Engineer: The site on this Rieske domain-containing protein from Bacteroidota mixes exposed aromatic rings with charged side chains, so a binder has to cover oily surface without stranding charges away from water. Our starting point is a 69-residue helical minibinder.

The target sequence is: MGSKKYAWHKVAVGAAELQWTPGEIAEVEVDGKKICVARWQDQWFGFAHSCPHAGAPMTDAYVSGGCQVVCPVHHLKFNLKNGGRDVNGEGYTLRTYPVEVREDGIYVGMEEAGKGFFSKWF

The starting binder is: QDLLKNPEFRELLEFVRREFRDFRRQYRGIMSDEEILRRFVREEYPKYEDFLNSSERLWRMFKRLILNQ

How do they meet?

Analyst: The binder's helices gather around the target's C-terminal stretch, which carries F117, F118, W121 and F122. Other binder residues reach the target's K33, R95 and E111, and the loop around its P52. All structures and binding outcomes here are predictions, with no measured affinities behind them.

Engineer: Each trial is compared with the running best, initially the starting binder. What would you anticipate from Y48F?

Analyst: A decline in predicted binding. Y48, in the binder's third helix, rests against target F118. Phenylalanine keeps the ring and drops the hydroxyl, which may therefore matter, but the variant cannot be placed reliably enough to show why.

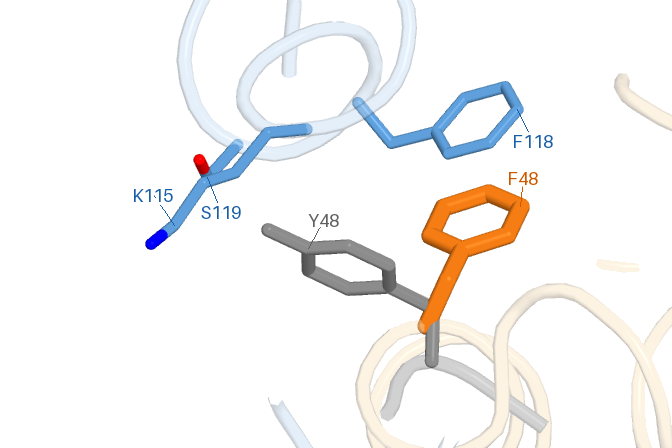
Y48F near target K115, F118 and S119, with the old side chain gray, the new one orange and target residues blue. These views use one predicted model apiece and draw its polar contacts as dashes; the text counts only contacts that most of the models share.

Engineer: Is complex formation favoured or disfavoured by F51L?

Analyst: Neither, in the prediction. Leucine lies against target F122 just as phenylalanine does, so this third-helix position does not seem to need an aromatic ring. The starting binder stays.

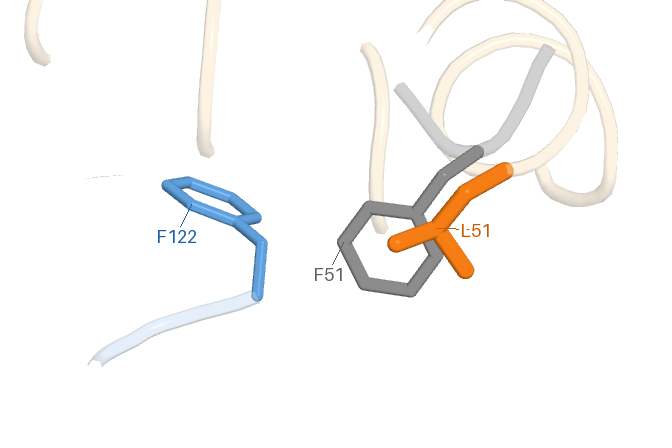
F51L beside target F122.

Engineer: Suppose L3V/F51Y goes in. What happens to binding?

Analyst: Predicted binding stays about level, and neither substitution is kept. Binder L3, near the N-terminus, touches target W121, while F51 meets target F122. The variant's placement is uncertain, so I cannot say whether the shorter valine or the more polar tyrosine preserves those contacts.

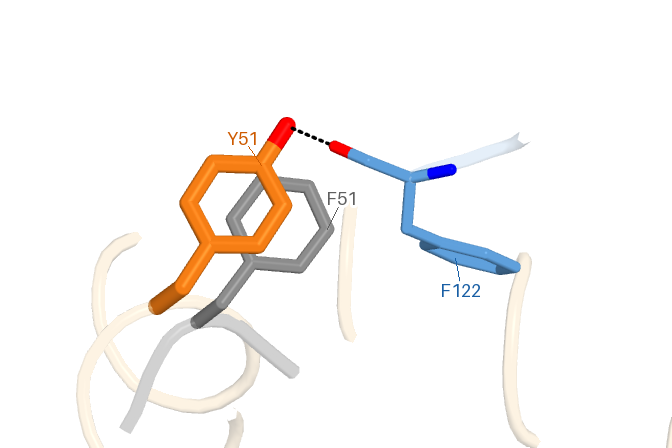
F51Y beside target F122.

Engineer: Is the Q26E/L58E variant a stronger binder?

Analyst: No, it is predicted to bind about as well, and is set aside. In the first helix, E26 keeps glutamine's contact with target P52 and adds target Y92. In the fourth, L58 has no consistent partner and E58 only grazes target W121, which binder F9 stops touching. Neither new charge finds a salt bridge.

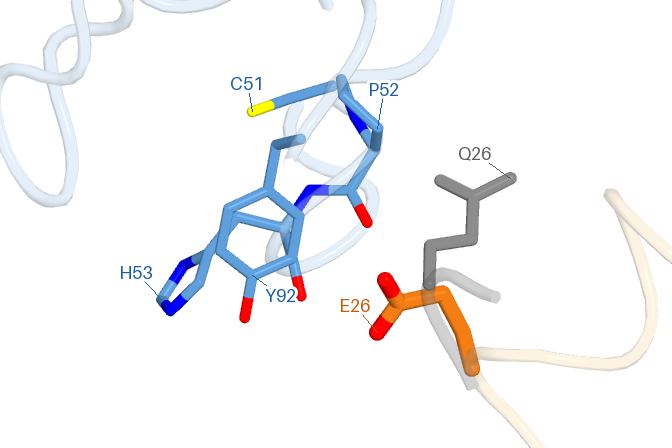
Q26E near target C51, P52, H53 and Y92.

Engineer: Is binding gained or reduced with E8S/L12I?

Analyst: Reduced, as modelled. In the first helix, E8 forms a salt bridge with target K120, and L12 fits against target A113, G116, F117 and K120. Serine gives up the charge, and isoleucine branches closer to the backbone, which could spoil that fit. With paired substitutions and no dependable pose, either could be responsible.

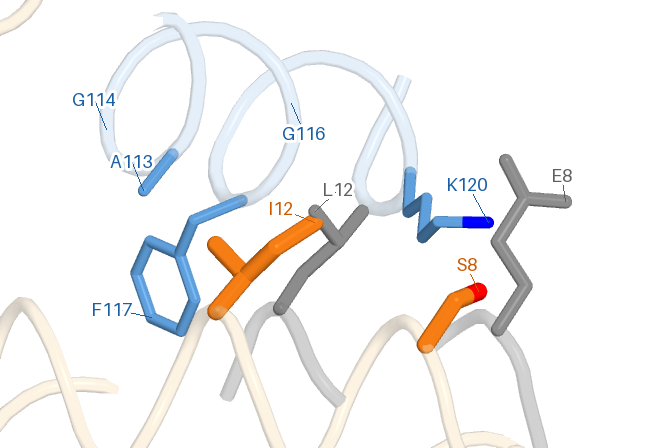
E8S/L12I near target A113, G114, G116, F117 and K120.

Engineer: Where does F15Y land relative to the running best?

Analyst: Above it in predicted binding, so it becomes the running best. This first-helix ring still covers target E111, A113 and G114, and now hydrogen-bonds to target R95 and E111. A hydroxyl can both accept and donate hydrogen bonds, which plausibly suits neighbours of opposite charge. Elsewhere, binder E8 settles against target K120, and binder K47 against target D31.

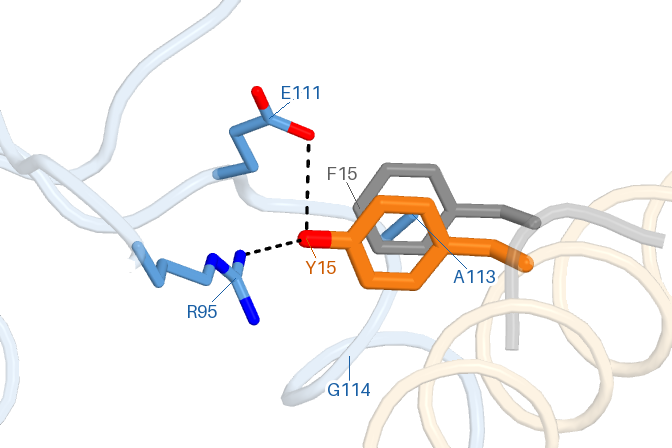
F15Y among target R95, E111, A113 and G114.

Engineer: With Y15 carried forward, what would you expect from Y45Q?

Analyst: A large predicted decline. Y45, in the loop between the binder's second and third helices, lies on target G114 and F118. Glycine has no side chain, so a flat ring can approach its backbone closely. Flexible, polar glutamine probably cannot replace that surface, though the variant yields no trustworthy arrangement to inspect.

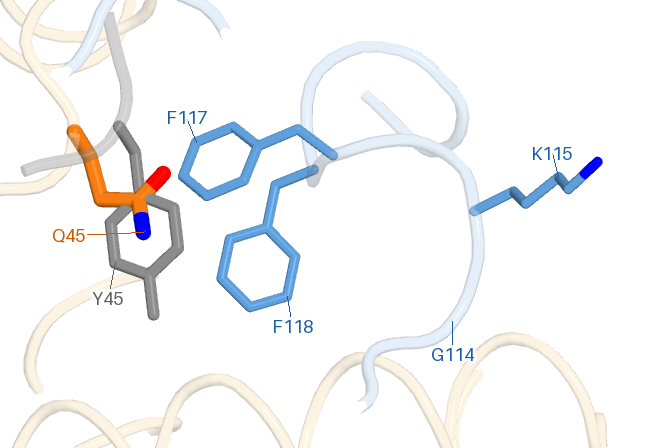
Y45Q near target G114, K115, F117 and F118.

Engineer: Does E19W/M61L favour the complex or disfavour it?

Analyst: It strongly disfavours it, by the computation. E19, in the first helix, makes a salt bridge with target R95, and M61, in the fourth, touches target W121. Exchanging an acid for a bulky, neutral ring is the more drastic change, but the pose becomes uncertain and the leucine's share cannot be separated.

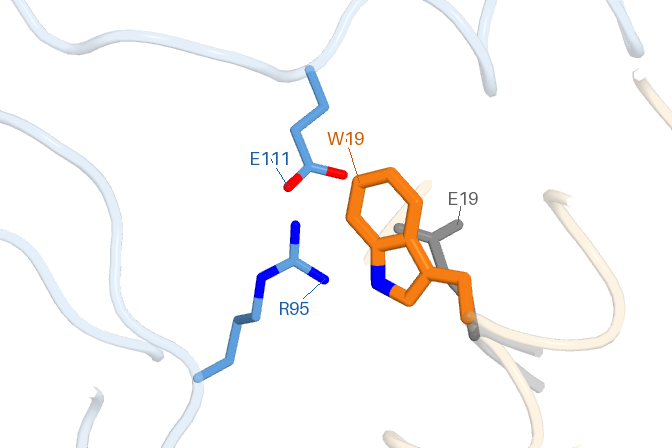
E19W near target R95 and E111.

Engineer: What happens to binding with Y15F/L65F?

Analyst: Predicted binding falls sharply, with no clear placement. Y15F removes the hydroxyl that bonds to target R95 and E111, undoing the earlier gain. L65F enlarges a fourth-helix residue that rests on target W121. Crowding there might add to the loss, but L65F is not tested alone.

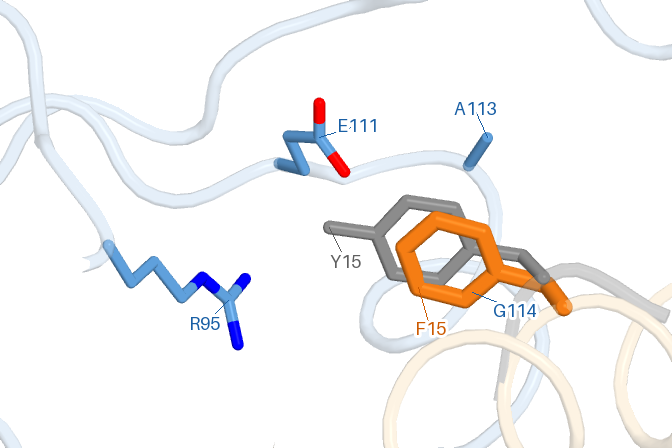
Y15F among target R95, E111, A113 and G114.

Engineer: Does Q26N make a stronger binder?

Analyst: No, its predicted binding is about the same. The shorter amide keeps target P52 and hydrogen-bonds to the backbone of target T93. Binder E44 picks up a salt bridge with target R95 and a hydrogen bond with target Y97, while binder K47 leaves target D31. Polar contacts may only repay the cost of shedding water, and Q26 stays.

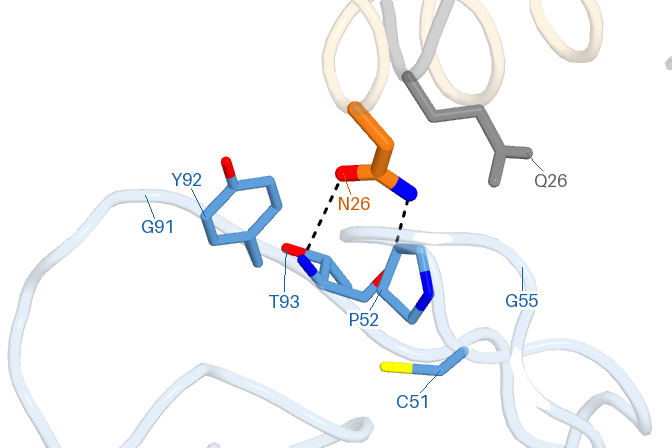
Q26N near target C51, P52, G55, G91, Y92 and T93.

Engineer: Is binding gained or reduced with R25H?

Analyst: Neither; the prediction is essentially unchanged. Arginine in this first-helix position just brushes target G91, and histidine just brushes target P52. The position seems too peripheral for the exchange to matter, and R25 remains.

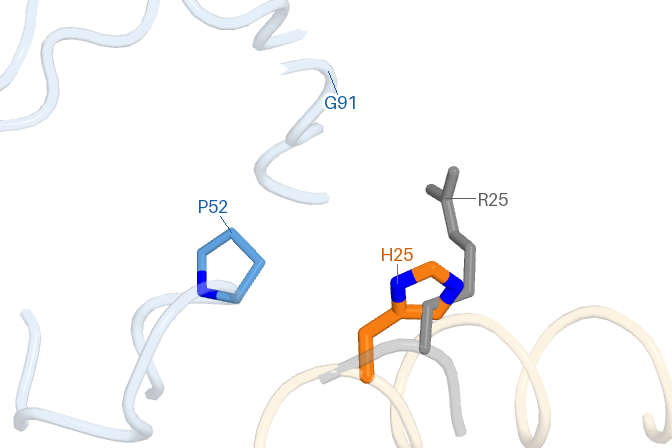
R25H near target P52 and G91.

Engineer: Where does Q26I/K47I land?

Analyst: Far above the running best in predicted binding, and both substitutions carry forward. I26 keeps target P52 and extends to target A54, nonpolar neighbours that should suit a hydrocarbon side chain. In the third helix, I47 keeps the contact with target D31 while removing a positive charge that sat near target K115. Better packing and relieved repulsion are both plausible, and the trial cannot divide the credit.

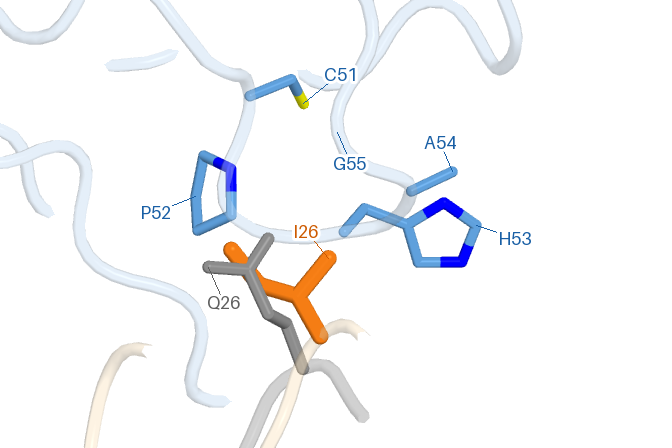
Q26I near target C51, P52, H53, A54 and G55.

Engineer: On this new background, what would you anticipate from Y48F?

Analyst: A large decline in predicted binding. Y48 contacts target F118 and F122, whereas F48 contacts target K115 and F118. Binder L12 also loses target K120, and binder L65 loses target F117. Removing the hydroxyl may alter how the whole binder sits, though no hydrogen bond to the target explains its value.

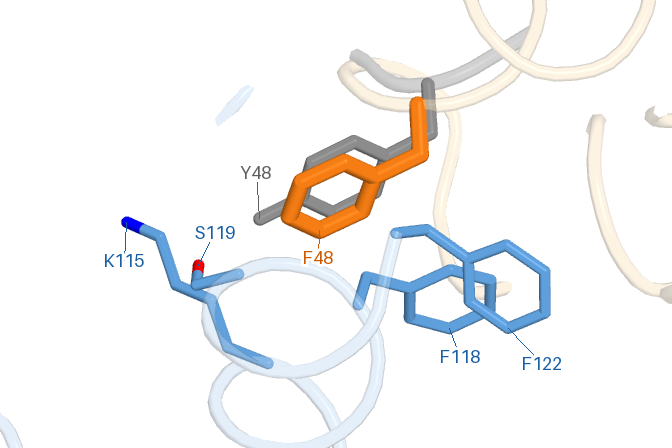
Y48F near target K115, F118, S119 and F122.

Engineer: Is complex formation favoured or disfavoured by D22E/Y48F?

Analyst: Strongly disfavoured, as modelled. Neither acid at position 22, in the first helix, holds a contact with the target. F48 touches target K115, F118 and F122, yet binder L12 and L65 lose the same partners as before. Y48F alone does comparable harm, so it is the likely cause, and keeping the F122 contact is apparently not enough.

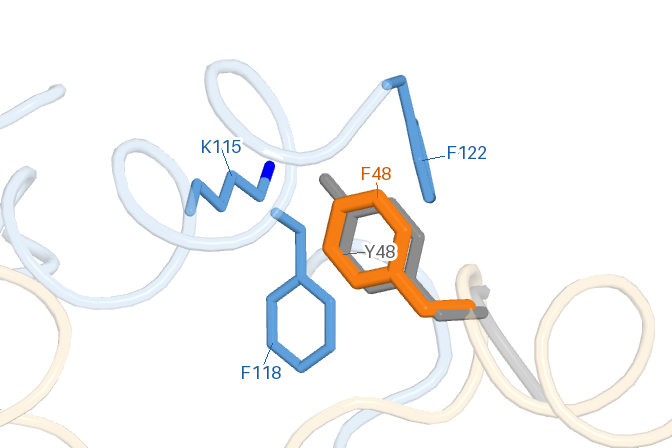
Y48F near target K115, F118 and F122.

Engineer: Suppose E44I goes in. What happens?

Analyst: Predicted binding drops steeply. E44, in the binder's second helix, forms a salt bridge with target K33. Isoleucine cannot pair with that charge and would present hydrocarbon to it instead. That is the likely cost, although the variant's own position on the target is unresolved.

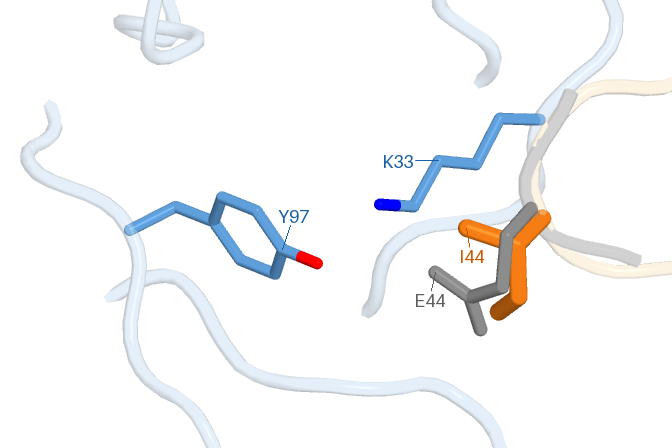
E44I near target K33 and Y97, with the variant laid onto the earlier design's pose.

Engineer: Is L3I/E44D a stronger binder?

Analyst: No, it is predicted to be much weaker. D44 still forms the salt bridge with target K33, while I3 loses leucine's contact with target W121 and only skims target K120. The shorter acid may pair with poorer geometry, the lost tryptophan contact may matter, or both. Preserving a salt bridge does not guarantee the outcome.

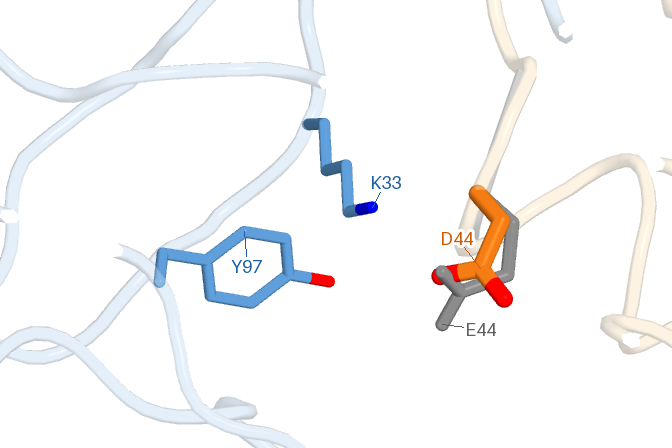
E44D near target K33 and Y97.

Engineer: Is binding gained or reduced with Y48F/F51D?

Analyst: Neither; predicted binding is about level, so the running best stands. F48 touches target K115, F118 and F122, and D51 still meets target F122. Since Y48F alone is so costly on this background, F51D appears to compensate. The contacts do not show how, but position 51 can evidently carry a charge.

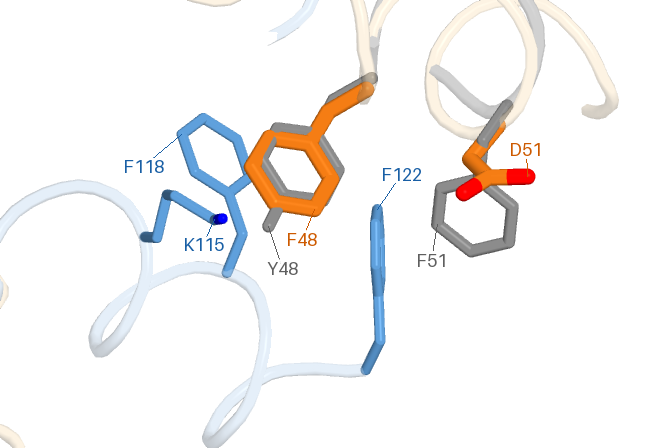
Y48F/F51D near target K115, F118 and F122.

Engineer: Where does F51K/M61R land relative to the running best?

Analyst: Above it in the prediction, and both substitutions are kept. K51 maintains the contact with target F122, as lysine's long hydrocarbon stem allows. R61 has only a glancing contact with target W121, where methionine packs, and binder E8 loses its salt bridge with target K120. These contacts do not explain the gain. Both positions may be exposed enough to prefer polar ends, but neither substitution is isolated.

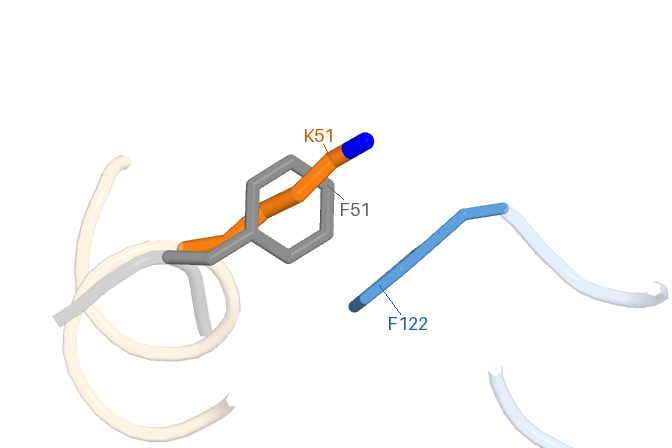
F51K beside target F122.

Engineer: What outcome would you anticipate from L52W?

Analyst: A large predicted decline. L52, in the third helix, nestles among target F118, W121 and F122, and tryptophan keeps F118 and F122 but loses W121. Binder L58 shifts from target W121 to F122, and binder R61 closes on W121. Binder Y48 loses target K115, and binder L65 loses target F117. The larger ring probably disturbs an already filled space, so L52 stays.

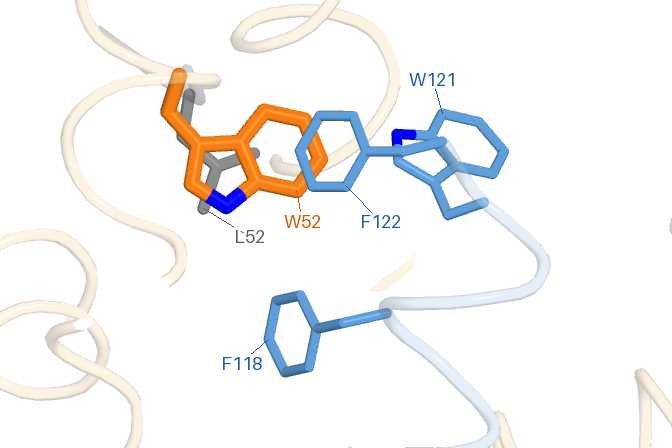
L52W among target F118, W121 and F122.

Engineer: Which design is best overall?

Analyst: The one carrying F15Y/Q26I/K47I/F51K/M61R. Its predicted binding is far better than the starting binder's, and its interface is modelled with confidence.

Its sequence is: QDLLKNPEFRELLEYVRREFRDFRRIYRGIMSDEEILRRFVREEYPIYEDKLNSSERLWRRFKRLILNQ

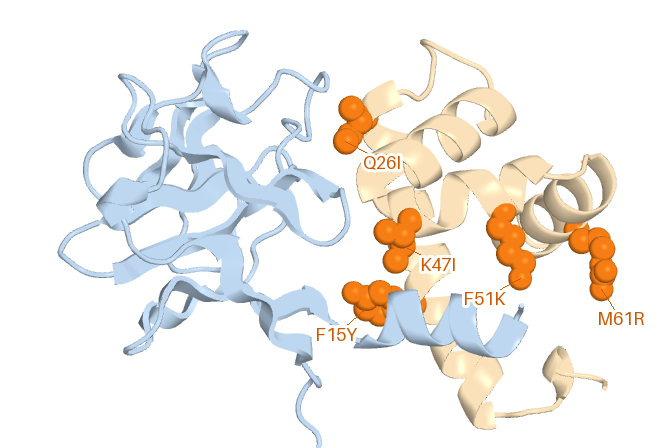
The whole final complex, with the target pale blue, the binder pale orange and side chains that differ from the start as orange spheres.

Engineer: So what does this target want from a binder?

Analyst: The predictions favour a close, nonpolar fit around target F117, F118, W121 and F122. Binder F9, L12, L13, V16, F62 and L65 surround F117, while binder L3 and L58 help cover W121, though none of these is tested alone. The single substitutions support tyrosine at binder position 45, over target G114 and F118, tyrosine at 48, and leucine at 52, among the target's rings.

Around that core, they favour tyrosine at binder position 15, bonding to target R95 and E111, and glutamate at 44, facing target K33. Binder E19 is worth retaining opposite R95, on less direct evidence. Isoleucines at 26 and 47 are favoured as a pair, one on target P52 and A54, the other leaving no positive charge beside target K115. Lysine at 51 and arginine at 61 are likewise favoured together, and 51 accepts varied side chains.

The predictions argue against trading the ring at 45 for glutamine, forcing tryptophan into 52, or making 44 hydrophobic. They also warn against dropping the hydroxyl at 15 or 48, a small change that is tolerated at 48 only alongside F51D.